Side-chain swaps in a minibinder against an actinomycete peptidase S24/S26A/S26B/S26C domain-containing protein

Target sequence: MNNLVRVIGPSMSPTLKTGDVVWVDYERPPAPRDVVLVRWPSRPAQLSVKRAVRAEGDGWHVEGDNPFGSTDSRELGPALVLGVIRFRLWPRPRRLA

Starting minibinder, 88 residues: MKDHLSNDEKDDILQDLGPELYDAVDDGKSAEDLEKILNKYLKKVKRLLPKNKKQLKSVERDLRQIYLYHKIIHKYGGPDSANLIMVL

In silico complex, binder last:
């Protein structure tokens, strides 16, 4: 299982920017306010990084941190959480807020 | 006797390793120096988990994965060489 994910696009700004590399914990259950790697039922080939807001149905309502640009559960409905992201590894590693 | 790490305690240990490795690569340290940094953290977690072999194996695996990523950056000069999943 590949734990390394590169972020593309602005939806998690300022928490994560395009080019950031994050480490995914696939064995950790999500909790509210976790940053999560998700899959969309309506777009099954697309993976996204979003912030978990609340459990909803068999998945989670998730939202991007960027108030000006995020396609997320507000449009696509609940997402399926694959894993939890606790920190960025590159550039300089830090725990995500 | 503790012999257990919560998710937050595990995250703190993993978070401490990352910046130390990154700074060592940025400072031009040798591959041997990077391995010494990893070994310091492996020794620390062995002391914290003297009997909990299952959790010890899991935390050591995560430490080694973070180390291997920074070793790749050290060898190739950036993240583009790593096998990454791209997400939106």
């Amino acid at each position: 299982m590949n734990n390394l994910v590169r972020v593309i696009g602005p939806s998690m700004s300022p928490t994560l920017k395009t080019g950031d590399v994050v480490w995914v914990d696939y064995e950790r259950p999500p909790a509210p306010r976790d940053v999560v790697l998700v899959r969309w039922p309506s777009r099954p080939a697309q993976l996204s990084v979003k912030r978990a807001v609340r459990a909803e149905g068999d998945g989670w309502h998730v939202e991007g941190d960027n108030p000006f640009g995020s396609t997320d559960s507000r449009e696509l409905g609940p997402a399926l959480v694959l894993g939890v992201i606790r920190f960025r590894l590159w550039p300089r590693p830090r725990r995500l807020a | 006797m503790k012999d257990h790490l919560s998710n937050d305690e595990k995250d703190d240990i993993l978070q401490d390793l990352g910046p130390e490795l990154y700074d060592a690569v940025d400072d031009g340290k040798s591959a041997e120096d990077l391995e010494k940094i990893l070994n310091k953290y492996l020794k620390k977690v062995k002391r914290l988990l003297p009997k909990n072999k299952k959790q010890l194996k899991s935390v050591e695996r995560d430490l080694r994965q973070i180390y291997l990523y920074h070793k790749i950056i050290h060898k190739y000069g950036g993240p583009d060489s790593a096998n990454l999943i791209m997400v939106l």

The site on this peptidase-domain protein spans several strands and their loops. Binder helix 1 runs past the target's R28, R86, F87 and P91 to R95, a mix of positive charges and nonpolar rings. Helix 3 lies over the target's hydrophobic L4, V21, W23, L89 and W90, and the binder's C-terminal tail pairs backbone to backbone with target L4, R6, I8, L47 and V49. All structures and effects on binding here are computed, not measured, and reflect a prediction model's judgement of the interface. Each design is made from the best so far, the incumbent, and compared with it.

1. N7->D/Y69->R. In the starting binder, N7 on helix 1 rests against target R28, and Y69 on helix 3 sits among target L4, V21, L89 and W90. The pair is expected to reduce affinity sharply and is dropped. No reliable pose emerges, so the new contacts are unknown. Putting a charge into a hydrophobic patch is a plausible cause, though the two swaps cannot be separated here.

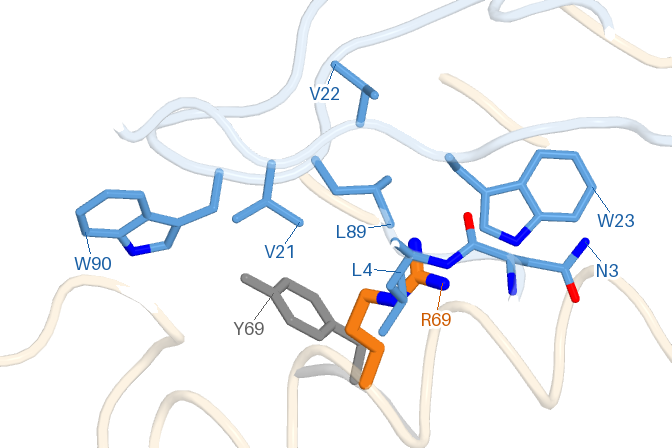
Y69->R overlaid on the earlier pose, with the old side chain gray, the new one orange, and target residues including L4, V21, L89 and W90 blue. Here and below, any dashes link polar atoms that lie close in one sampled model; some don't hold up in repeat predictions, and the text doesn't count them.

2. H70->R. The histidine, on helix 3, only grazes target L89 and P93. A large loss of affinity is predicted, and the starting design stays. The variant cannot be placed on the target with confidence, and such faint original contacts do not explain why.

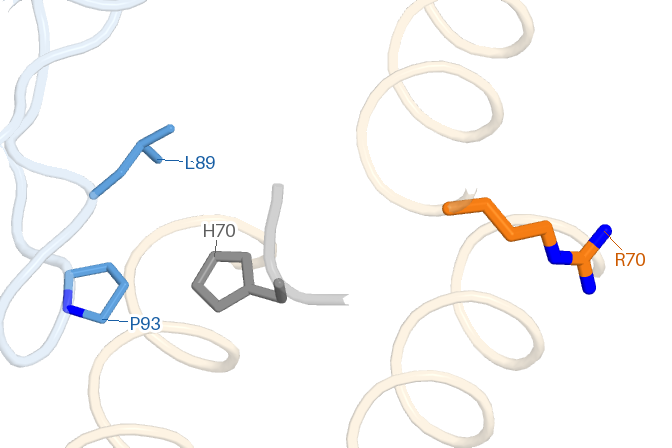
H70->R overlaid on the earlier pose, beside target L89 and P93.

3. Q15->F. This helix 1 glutamine lies against target R95. The swap is expected to enhance affinity, giving a new incumbent. F15 keeps R95 and adds target F87, P93 and R94, while binder Q65 loses a hydrogen bond to target N3 and picks up W23. A flat ring probably suits this surface of aromatic, proline and arginine carbons better than a polar amide does.

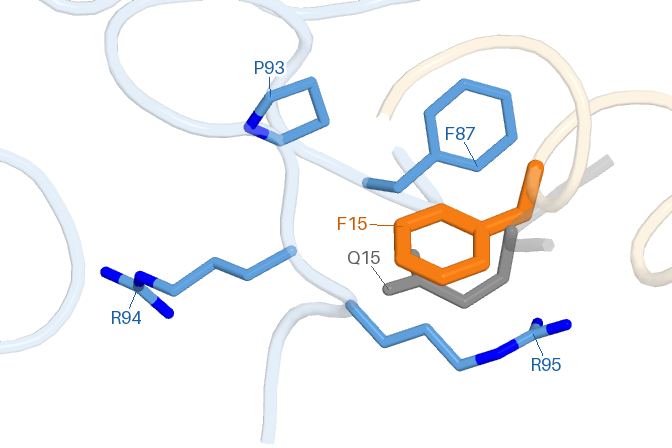
Q15->F with target F87, P93, R94 and R95.

4. P79->V. The proline sits in the loop after helix 3 and touches target W90. Predicted affinity is essentially unchanged, so P79 stays. Valine meets the same tryptophan, suggesting that either small nonpolar side chain can supply the contact.

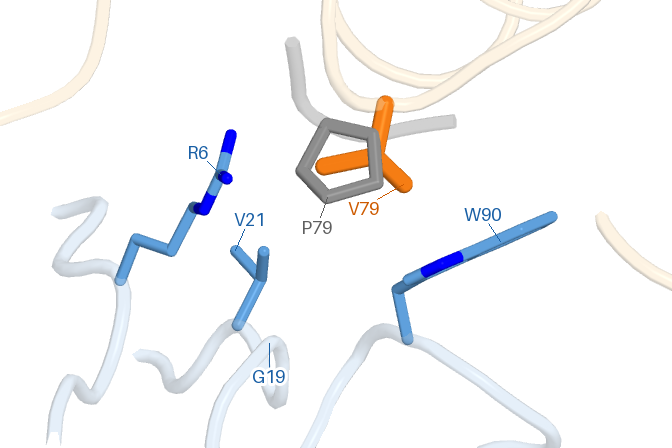
P79->V near target R6, V21 and W90.

5. Y22->T. From helix 1, the tyrosine stretches along target W90, P91, R92 and P93. Threonine is expected to enhance affinity and is carried forward. T22 touches only P93, and binder D16 gains a salt bridge to target R95 as binder D23 loses one to target R92. The smaller footprint does not itself explain the gain; perhaps the helix settles better without the bulky ring.

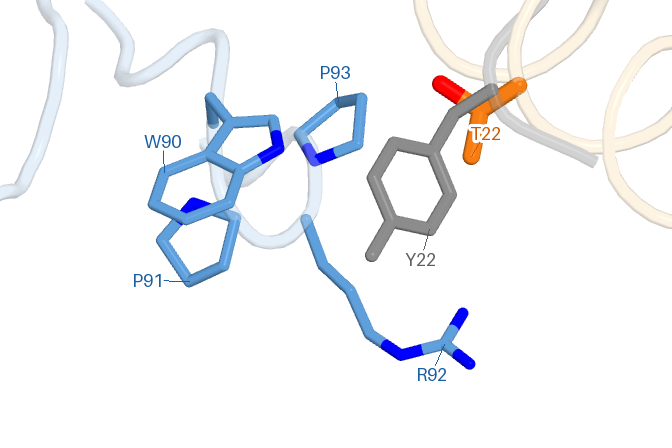
Y22->T alongside target W90, P91, R92 and P93.

6. L84->M. This tail leucine nestles against target L4, R6 and V21. The swap should leave modelled affinity about where it is, and leucine is retained. Methionine reaches the same residues, as seems reasonable for a hydrophobic side chain of similar size.

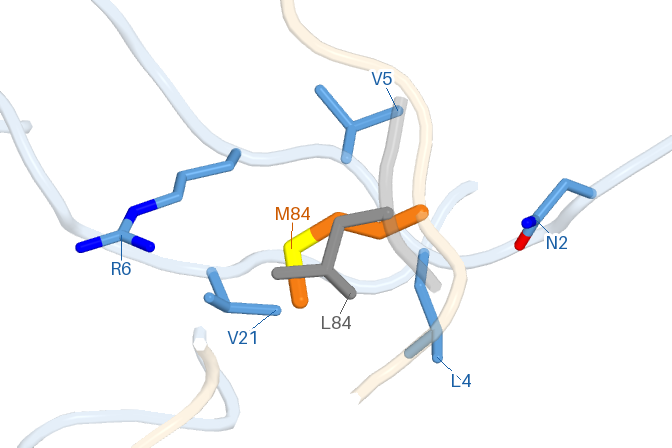
L84->M among target L4, R6 and V21.

7. V87->I. Near the tail's end, the valine contacts target V5, L37, L47, S48 and V49, while its backbone pairs with R6 and I8. No real change in affinity is expected, and the incumbent stands. Isoleucine preserves all of this, although binder L88 loses its contacts with target S11, Q46 and L47. In this setting there appears to be room for an extra carbon but no reward for it.

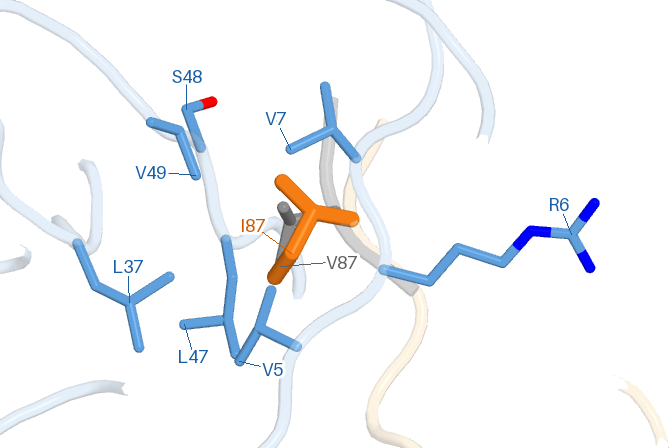
V87->I with target V5, L37, L47 and V49.

8. L14->W. The leucine projects from helix 1 onto target F87. Predicted affinity falls steeply, so L14 is kept. There is no trustworthy pose to inspect, but an indole may simply be too large for the space between helix and target.

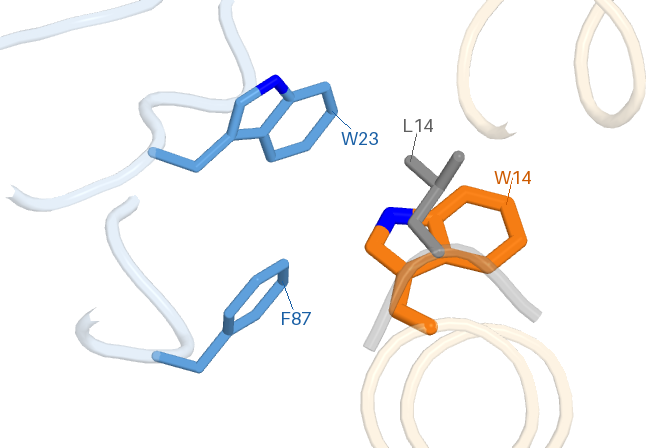
L14->W beside target W23 and F87.

9. Y69->N. The tyrosine ring spans target L4, V21, L89 and W90. This swap is expected to reduce affinity greatly and is not adopted. Asparagine holds on to L4 alone. Since nothing else is swapped, the loss traces to position 69, probably because a short polar side chain leaves much of the hydrophobic patch uncovered.

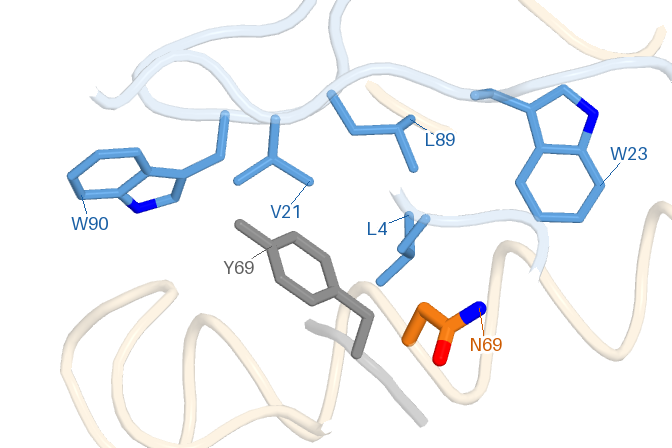
Y69->N facing target L4, V21, L89 and W90.

10. D62->E. This helix 3 aspartate leans on target W23. Glutamate is expected to reduce affinity, so aspartate remains. E62 still touches W23, while binder I85 loses its backbone pairing with target L4. The charge is the same, which points to side-chain length, though the local contacts show no clear cause.

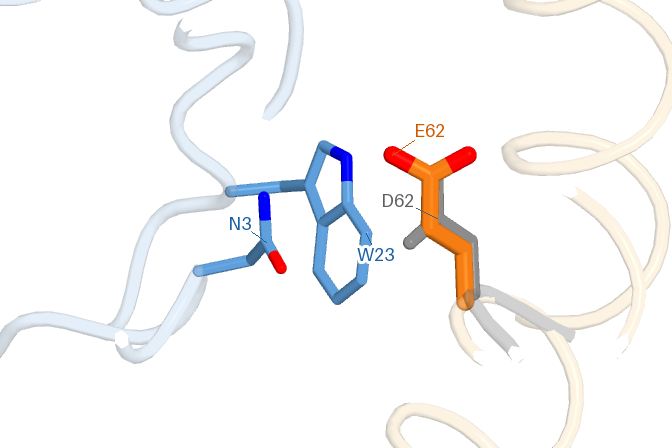
D62->E near target N3 and W23.

11. D11->W. On helix 1, the aspartate forms salt bridges with target R28 and R86, despite lying near the like-charged target D25. The prediction is for much weaker binding, and the incumbent holds. Tryptophan spreads over target W23, V24, D25, R86 and F87 and hydrogen-bonds to D25, but the salt bridges are gone and binder L14 comes off target F87. The broader packing apparently cannot make up for those losses.

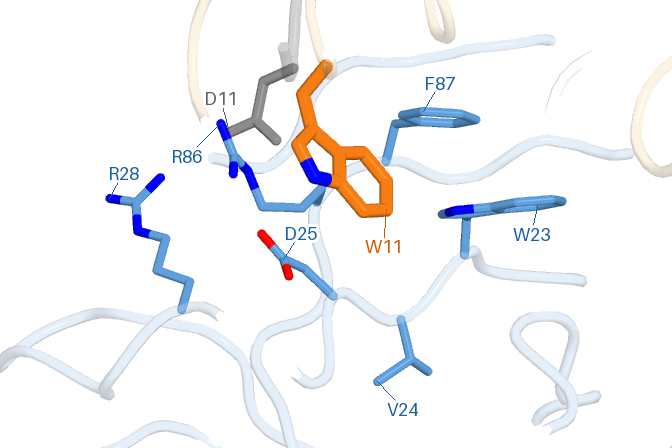
D11->W amid target W23, D25, R28, R86 and F87.

12. G18->I/I85->S. G18 on helix 1 scarcely reaches target P93; I85 in the tail touches target N2 and V5 and pairs with the backbone of L4 and R6. Together the swaps are expected to enhance affinity strongly, and both enter the incumbent. I18 now lies against target F87, L89 and P93, whereas S85 keeps only the backbone link to R6. Filling the gap over the glycine with a hydrophobic side chain is an appealing explanation, but neither swap is tested alone.

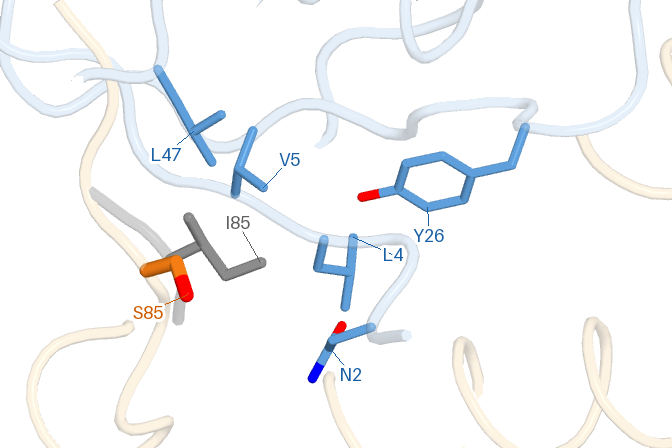
I85->S with target N2, L4 and V5.

13. D11->S/V87->M. Binder D11 bridges to target R28 and R86 and now also touches F87; binder V87 sits among target V5, L37, L47 and V49. Affinity is predicted to drop, and neither swap is kept. S11 offers a hydrogen bond to R86 in place of the salt bridges. M87 loses the valine's pocket and backbone pairing and merely brushes target N2 and L4. Either the missing charge or the displaced tail could be responsible.

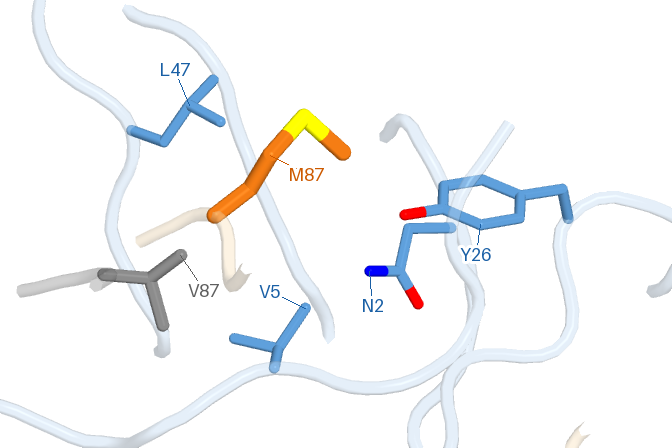
V87->M, with the old binder overlaid on the new pose, near target N2, V5, Y26 and L47.

14. D26->S/Y69->A. D26 on helix 1 is at the fringe of target R92, and Y69 covers target L4, V21 and L89. This design is expected to reduce affinity severely, leaving the incumbent in place. S26 has no consistent partner, and A69 reaches only L4. The resemblance to design 9 suggests that losing the ring is the main cost, although a contribution from S26 cannot be excluded.

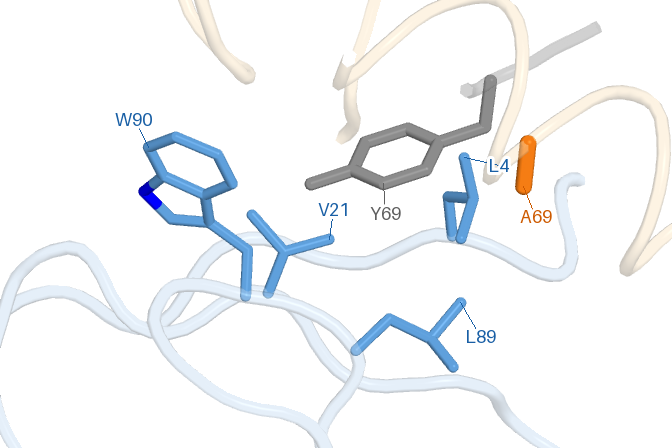
Y69->A opposite target L4, V21, L89 and W90.

15. D12->Y/V87->I. D12 on helix 1 makes a salt bridge with target R95, and V87 occupies the pocket lined by target V5, L37, L47 and V49. Computed affinity is far lower, so both swaps are discarded. Y12 hardly meets R95, and I87 is out of the pocket, just skimming target N2. Isoleucine is tolerated in design 7, so the cause may be the lost salt bridge, or a tail that is less forgiving now that it carries S85.

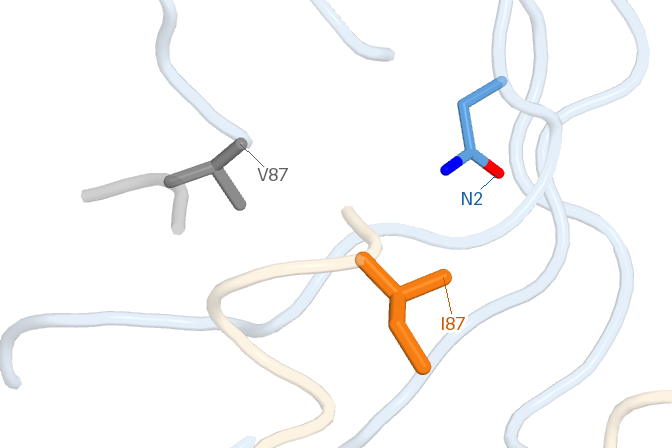
V87->I, with the old binder overlaid on the new pose, beside target N2.

16. N7->D/D62->L. In the incumbent, N7 makes only glancing contact with target R28, and D62 rests on target W23. A marked reduction in affinity is expected, and the pair is set aside. D7 lies against R28 and L62 against W23, but binder D8 loses its salt bridge to R28 and binder L14 leaves W23. The new side chains may be crowding out their neighbours; how the cost divides between them is unresolved.

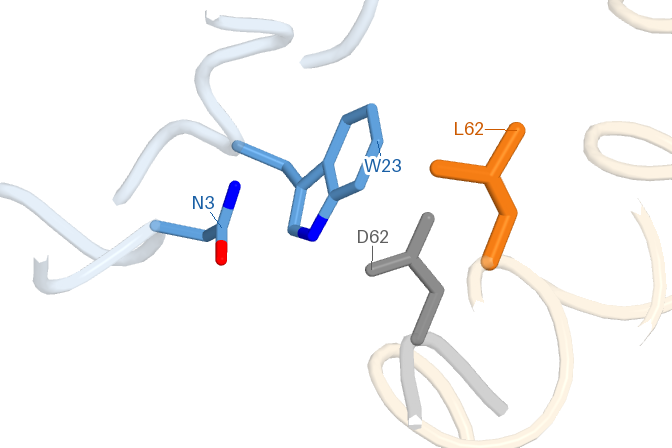
D62->L with target N3 and W23.

17. D26->Q/I66->W. D26 lies just within reach of target R92, while I66 on helix 3 touches target W23. These swaps are expected to reduce affinity heavily and are not carried forward. Q26 finds no lasting contact. W66 extends across target W23, F87 and L89, yet binder L14 again loses W23 and binder D8 its bridge to target R28. The large ring may intrude on the surface used by helix 1, though it is not tested separately.

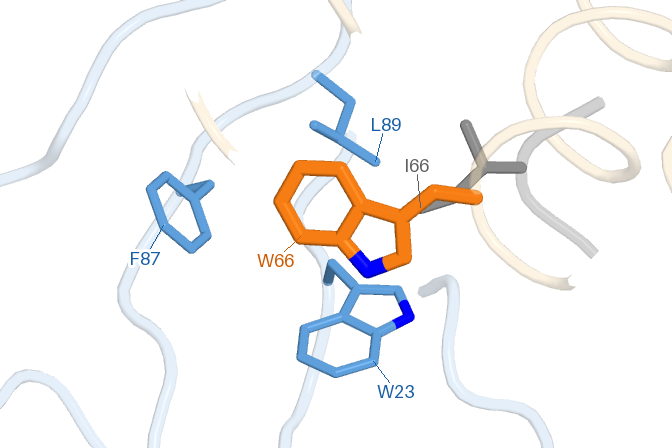
I66->W against target W23, F87 and L89.

The best overall is design 12, which carries Q15->F/G18->I/Y22->T/I85->S. It has a confidently modelled interface and is predicted to bind far better than the start.

Final sequence: MKDHLSNDEKDDILFDLIPELTDAVDDGKSAEDLEKILNKYLKKVKRLLPKNKKQLKSVERDLRQIYLYHKIIHKYGGPDSANLSMVL

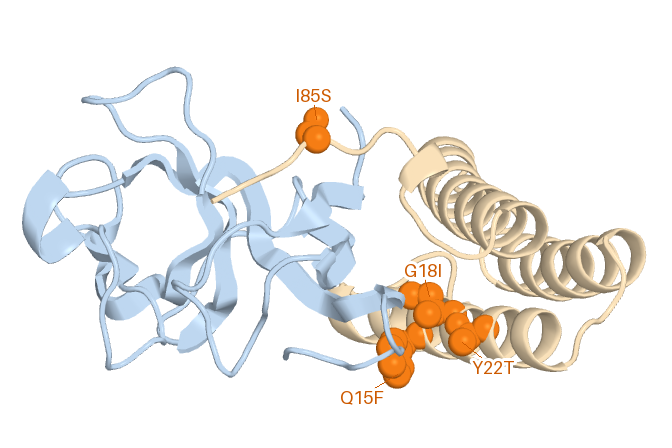
The whole final complex, with the target pale blue, the binder pale orange, and side chains that differ from the start as orange spheres.

For this target, the predictions favor a helix 1 that is acidic in its first turns and hydrophobic further along. Binder D8, D11 and D12 pair with target R28, R86 and R95, and every design that removes D11 or D12 fares worse. Binder L14, F15 and I18 cover the surface around target F87 and P93. Phenylalanine at 15 helps by itself, while the evidence for I18 is shared with S85. At 22, the small threonine is preferred to tyrosine.

On helix 3, the predictions favor the aromatic Y69 over target L4, V21 and L89, the short aspartate at 62, and histidine rather than arginine at 70. The tail does best with its backbone paired to target R6 and I8 and a compact valine at 87 in the hydrophobic pocket, while positions 79 and 84 accept the similar nonpolar residues tried. The swaps to avoid are small or charged residues at 69 and tryptophan at 11, 14 and probably 66: at 11 and 66 it touches more of the target, yet predicted affinity falls.